# Fitting an antibody to a DUF411 protein

The target is a bacterial DUF411 domain-containing protein, possibly just one domain of it.

Target sequence: MLVALHASSACQCCHLWARRMEEAGFRIETTFAQDIGAVKREFGVPTALQSCHTALVEGYVVEGHVPASALVRLLTERPSVKGLAVPGMPGGSPGMESAPAEPFDVIAFTTEGATHVFA

The site spans a helix bearing Gln12, His15, Arg19 and Glu22, a strand bearing Thr30 and Phe32, and loops around Ala10, Met89 and Ser98. The binder is an antibody Fv, numbered sequentially along each chain.

Starting design: VH: QVQLVQSGGEVKKPGASVKVSCKASGYNIRYISLSWVRQAPGQGLEWMGWIDPLLNYIKYAQKVQGRVSMTIDTHTSTANMELRSLRSDDTAVYYCAKDDNFGDTYDGNGGIDVWGQGTTVTVSS VL: DVVMTQSPLSLPVTLGQPASISCRSSQSLDYMFGFISLSWFQQRPGQSPRRLIYKASNRDSGVPDRFSGSGSGTDFTLKISRVEAEDVGVYYCMQGLQLPFTFGGGTKVEIK

All structures and outcomes here come from computation, not from experiment. Each round edits the working design, the best so far, and is compared with it.

## Heavy-chain loops along the helix and Ser98

Round 1: what do heavy-chain N101S and light-chain F101H do? Asn101 in CDR-H3 lies against target His15 and makes a backbone hydrogen bond to Gln12, while Phe101 in CDR-L3 grazes Ser9.

Result: The pair ranks worse. Ser101 only brushes Gln12, His101 has no lasting contact, and hydrogen bonds to target Ser98 and Gln34 disappear. Serine may be too short, though either edit could be responsible.

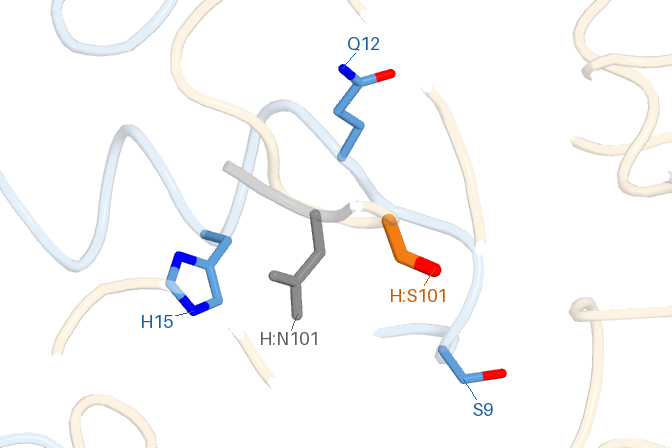
Heavy-chain N101S beside Ser9, Gln12 and His15, with the old side chain gray, the new one orange and target residues blue. Only one of the repeated predictions is pictured each time, with dashes for its possible hydrogen bonds; some don't hold up in repeat predictions, and the text doesn't count them.

Round 2: what if heavy-chain N101S comes with heavy-chain N109S? Asn101 meets target Gln12 and His15, and Asn109 skims Ala10 and Gln12.

Result: This ranks far worse, with no reliable pose predicted. Removing both amides might unsettle CDR-H3.

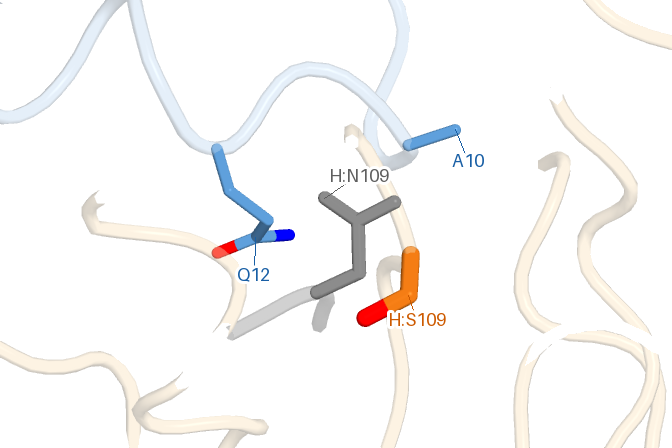
Heavy-chain N109S near target Ala10 and Gln12.

Round 3: how do heavy-chain N56S and T105S fare? Asn56 in CDR-H2 lightly touches target Arg27, Ile28 and Glu29, and Thr105 grazes Ser98.

Result: The ranking is about the same, and neither edit is kept. Ser56 hydrogen-bonds to the Ile28 backbone and Ser105 uses its backbone to bond to Ser98. Light-chain Gln98 loses its bond to target Gln34, perhaps offsetting those gains.

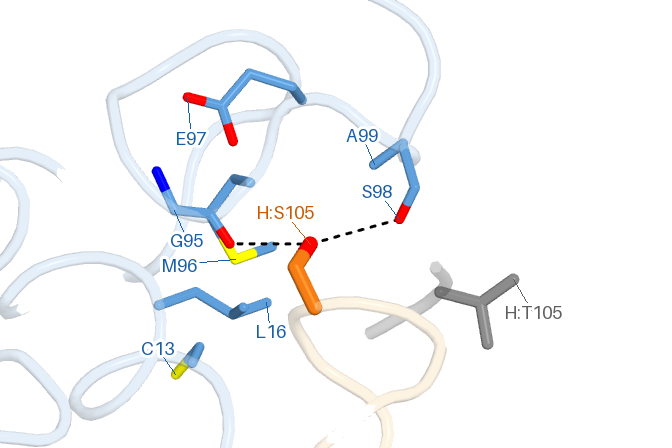
Heavy-chain T105S near target Met96, Ser98 and Ala99, with the old binder laid onto the new pose.

Round 4: what about heavy-chain N101D alone? Asn101 still contacts target Gln12 and His15.

Result: It ranks worse. Asp101 retains only a faint touch on Gln12, although heavy-chain Tyr31 gains a hydrogen bond to target Glu22. Aspartate is about the size of asparagine, so the neutral amide itself probably matters.

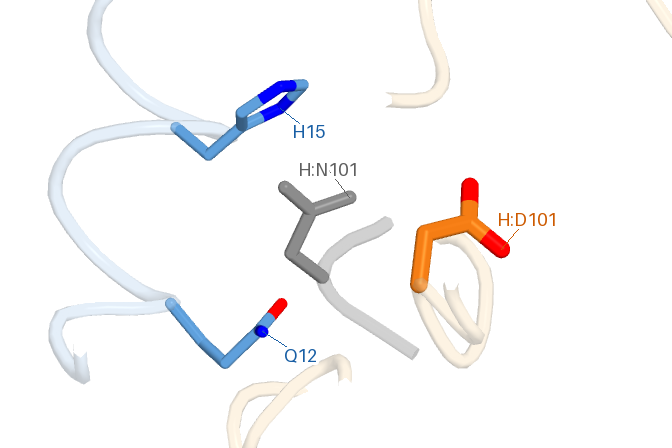
Heavy-chain N101D beside target Gln12 and His15.

Round 5: what does heavy-chain D104N change? Asp104 makes a backbone hydrogen bond to target Ser98.

Result: The edit is expected to reduce affinity. Asn104 merely skims Ser98. Since the lost bond involves backbone, the negative charge may help indirectly, by positioning the loop.

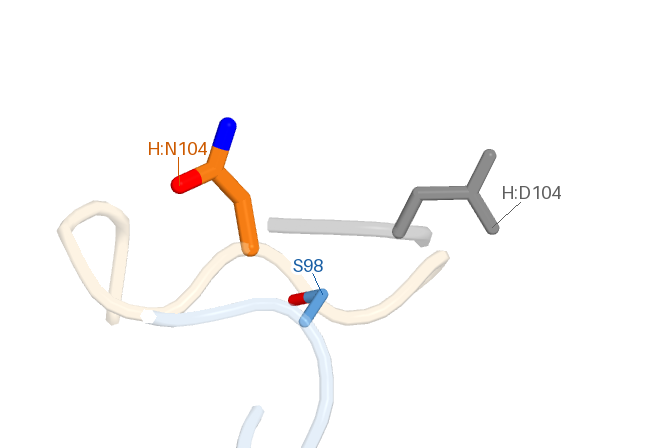
Heavy-chain D104N near target Ser98, with the old binder laid onto the new pose.

Round 6: what follows from heavy-chain F102G and G110S? Phe102 rests on target Leu16 and Arg19, while Gly110 grazes Gln12.

Result: The pair ranks better and enters the working design. Gly102 hardly touches the helix, but Ser110 hydrogen-bonds to the target's Ser9 backbone and sits against Ala10. Heavy-chain Thr105 and Tyr106 gain packing on Ser98 and Ala99 respectively, while Asp104 gives up its Ser98 bond. The new hydroxyl may anchor a loop freed by losing the ring, but the edits cannot be credited separately.

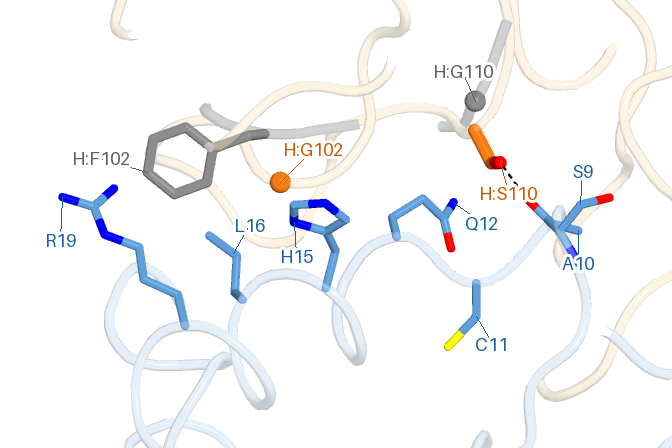
Heavy-chain G110S and F102G near target Ser9, Ala10, Leu16 and Arg19.

## The strand edge and the Ala10 loop

Round 7: what is the effect of heavy-chain L55Y? Leu55 in CDR-H2 nestles against target His15, Thr30 and Phe32, and pairs backbone to backbone with Thr30.

Result: The variant ranks far worse and yields no dependable pose. A large, rigid ring plausibly interferes with the close approach that backbone pairing needs.

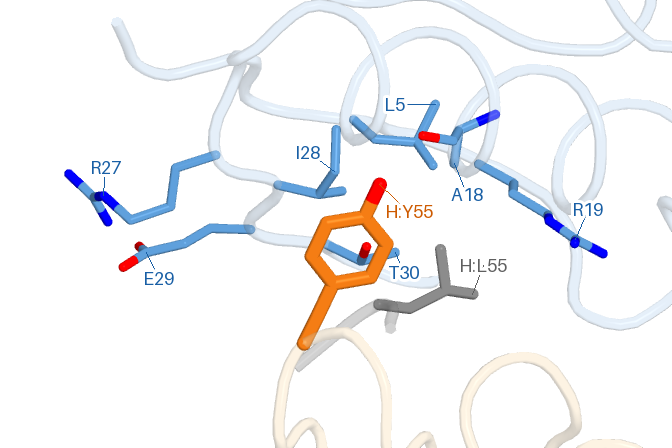
Heavy-chain L55Y near target Ala18, Ile28 and Thr30, with the variant laid onto the earlier design's pose.

Round 8: how does light-chain S37Q fare? Ser37 in CDR-L1 only just reaches target Ala10.

Result: It is expected to enhance affinity greatly, and joins the working design. Gln37 packs against Ala10, probably because its longer side chain spans a gap. Light-chain Met32 gains target Cys11 and Met89, and heavy-chain Tyr106 gains Cys13, although light-chain Phe33 leaves Ser51, Cys52 and Gly88.

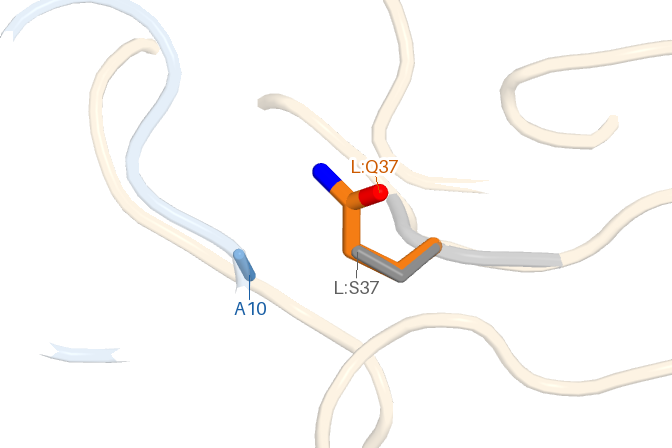
Light-chain S37Q beside target Ala10, with the old binder laid onto the new pose.

## CDR-H3 and neighboring CDR-L3

Round 9: what do heavy-chain Y106D and S110G do? Tyr106 covers target Cys13, Met96, Ser98 and Ala99, with a backbone hydrogen bond to Ser98. Ser110 holds Ser9 and Ala10.

Result: Together they rank far worse. Asp106 makes no steady contact, and Gly110 just brushes Gln12. A small charged group seems a poor substitute for a ring on this largely nonpolar patch, but the Ser110 hydroxyl goes too.

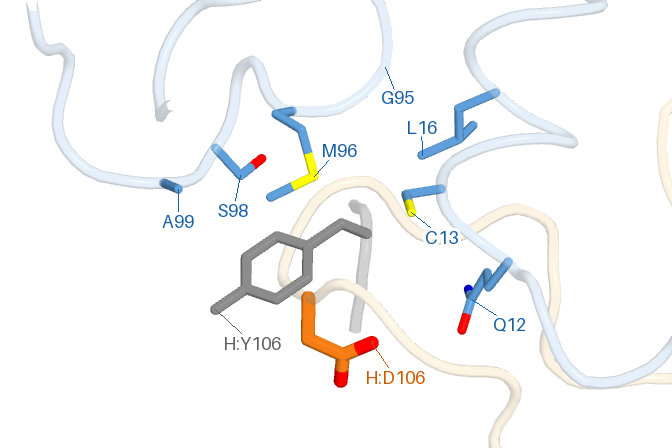
Heavy-chain Y106D near target Cys13, Met96, Ser98 and Ala99.

Round 10: what happens with heavy-chain G108V? Gly108 lightly touches target Gln12.

Result: A large reduction in affinity is expected. Val108 and heavy-chain Asn109 gain contact with target Ala10, but Tyr106 loses its Cys13 packing and Ser98 bond. Glycine likely permits a loop shape that branched valine resists.

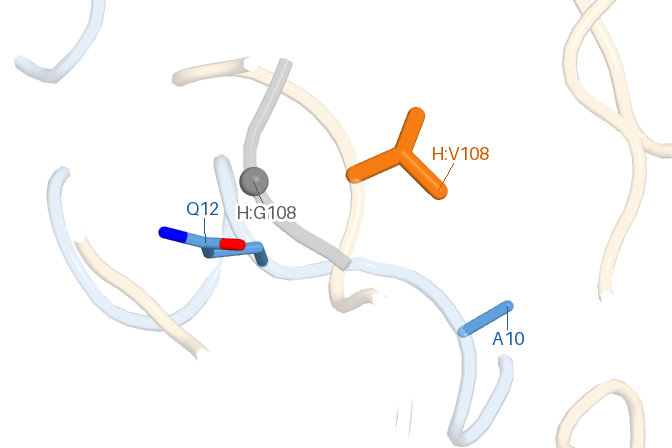
Heavy-chain G108V near target Ala10 and Gln12, with the old binder laid onto the new pose.

Round 11: what about heavy-chain D104S? In the working design, Asp104 now forms a salt bridge with target Arg19.

Result: This ranks far worse. The bridge vanishes, Ser104 only skims Ser98, and heavy-chain Thr105 and Tyr106 stop packing there. Both neutral replacements at 104 fall short, suggesting that the charge helps hold the loop in place.

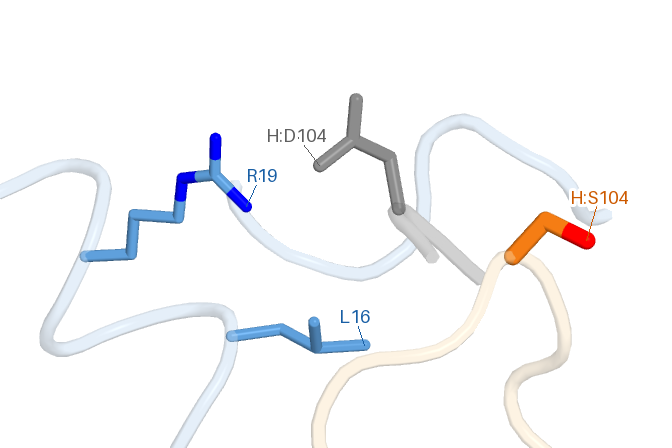
Heavy-chain D104S near target Leu16 and Arg19.

Round 12: how do heavy-chain G103E and light-chain Q98Y fare? Gly103 grazes target Leu16, and Gln98 in CDR-L3 hydrogen-bonds to target Gln34.

Result: The combination ranks far worse. Glu103 finds no stable partner, and Tyr98 only brushes Ser9 and Gln34. The lost amide bond, a less flexible CDR-H3, or both could explain it.

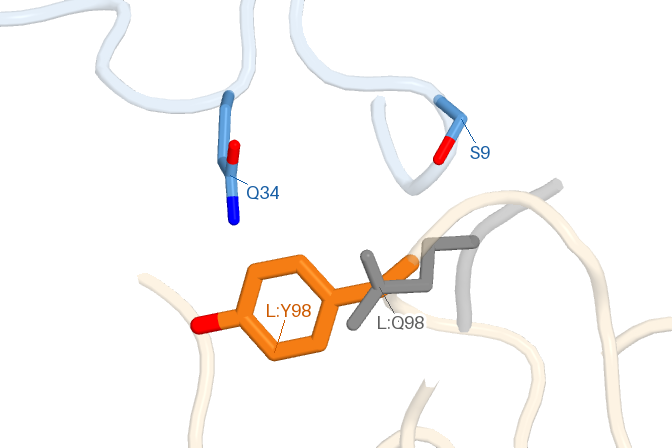
Light-chain Q98Y beside target Ser9 and Gln34.

## CDR-H2, CDR-L1 and their partners in CDR-H3

Round 13: what comes of heavy-chain L54V and L55Q? Leu54 lies along target His15, Ala18, Arg19 and Glu22. Leu55 packs against His15 and Phe32 and pairs with the Thr30 backbone.

Result: The pair is expected to reduce affinity. Val54 no longer reaches Glu22. Gln55 keeps the backbone pairing and touches Ala18, Thr30 and Phe32, but leaves His15. Leucine's size and nonpolar shape may fit better at either position.

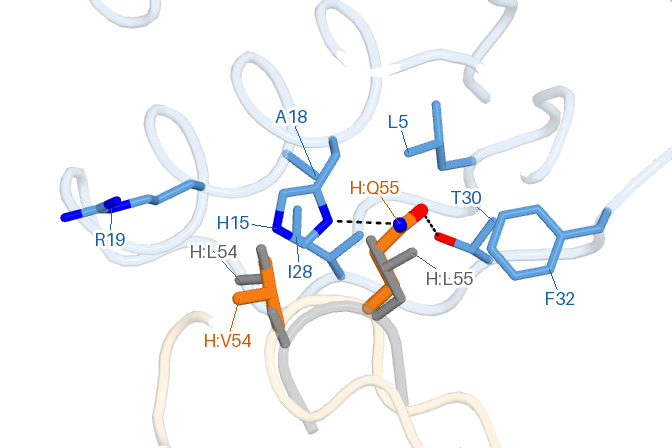
Heavy-chain L55Q and L54V near target His15, Ala18, Thr30 and Phe32.

Round 14: what do heavy-chain L54Y and S110P do? Leu54 rests on the target helix, and Ser110 contacts Ser9 and Ala10.

Result: They rank far worse, and no trustworthy pose emerges. Tyrosine could crowd the helix, while proline removes a hydroxyl and constrains the backbone. Either might suffice.

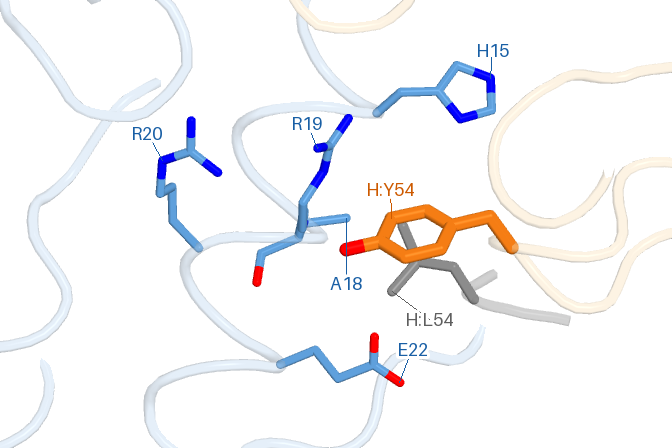
Heavy-chain L54Y near target His15, Ala18, Arg19 and Glu22.

Round 15: how does light-chain Y31R fare? Tyr31 in CDR-L1 lies against target Ala10 and Cys11.

Result: Affinity is expected to fall sharply. Arg31 touches Ala10 and hydrogen-bonds to its backbone, but both it and light-chain Met32 lose Cys11. A flexible, charged chain apparently cannot replace the flat ring.

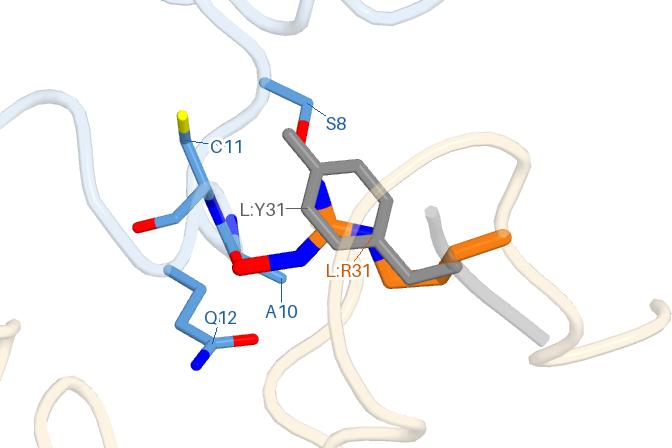
Light-chain Y31R near target Ala10 and Cys11, with the old binder laid onto the new pose.

Round 16: what about heavy-chain N101G with light-chain Y31P? Asn101 now only grazes target Gln12 and His15, while Tyr31 covers Ala10 and Cys11.

Result: This ranks far worse. Gly101 brushes Gln12, Pro31 has no lasting contact, and light-chain Met32 leaves target Cys11 and Cys52. Losing the ring probably contributes, though other replacements at heavy-chain 101 also fare poorly.

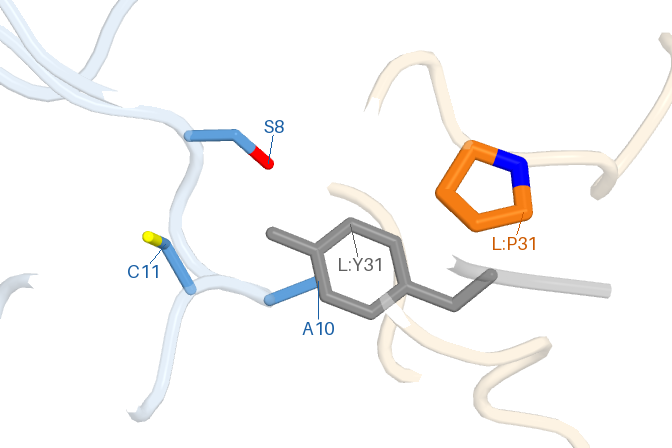
Light-chain Y31P near target Ser8, Ala10 and Cys11.

Round 17: what follows from heavy-chain L55F and light-chain Y31F? Leu55 contacts target His15, Phe32 and the Thr30 backbone, and Tyr31 meets Ala10 and Cys11.

Result: The pair ranks far worse. Phe31 preserves the old packing and adds Ser8. Phe55 spreads onto Leu5, Ala18 and Ile28 but loses the hydrogen bonds to Thr30, and heavy-chain Leu54 leaves Arg19 and Glu22. As with tyrosine, bulk at 55 is a plausible cause, though the missing Tyr31 hydroxyl may also count.

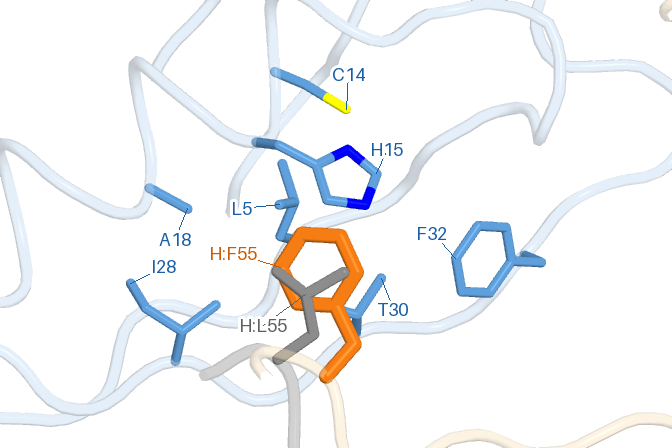
Heavy-chain L55F among target Leu5, His15, Ile28, Thr30 and Phe32.

## The whole interface

The best design overall comes from round 8 and carries heavy-chain F102G and G110S with light-chain S37Q. It ranks far better than the start, and its interface is predicted with confidence.

Final design: VH: QVQLVQSGGEVKKPGASVKVSCKASGYNIRYISLSWVRQAPGQGLEWMGWIDPLLNYIKYAQKVQGRVSMTIDTHTSTANMELRSLRSDDTAVYYCAKDDNGGDTYDGNSGIDVWGQGTTVTVSS VL: DVVMTQSPLSLPVTLGQPASISCRSSQSLDYMFGFIQLSWFQQRPGQSPRRLIYKASNRDSGVPDRFSGSGSGTDFTLKISRVEAEDVGVYYCMQGLQLPFTFGGGTKVEIK

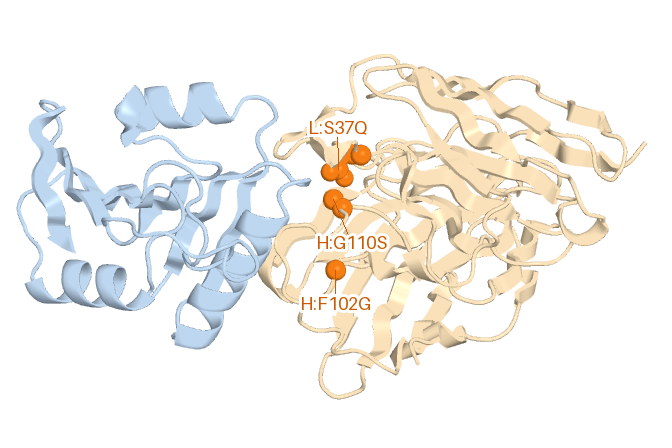
The whole final complex, with the target pale blue, the binder pale orange and side chains that differ from the start as orange spheres.

## What this target wants

Around the target's Ser9–Cys11 loop, the predictions favor glutamine at light-chain 37, the clearest single gain, and tyrosine at light-chain 31. They also favor a small hydrogen-bonding serine at heavy-chain 110, in company with glycine at 102.

Along the helix and strand, they favor leucines at heavy-chain 54 and 55, backbone pairing with target Thr30, and acidic heavy-chain Asp104 opposite Arg19. Heavy-chain Tyr106 covers target Cys13 and Met96, and light-chain Gln98 offers an amide to Gln34, though these binder residues change only in paired edits. The modelled salt bridge from heavy-chain Arg30 to target Glu22 remains untested.

The predictions argue against aromatic bulk at heavy-chain 55, neutralizing Asp104, replacing Asn101 even when its contacts are slight, and putting valine in place of Gly108. New contacts appear to help little when they displace backbone hydrogen bonds or packing in neighboring loops.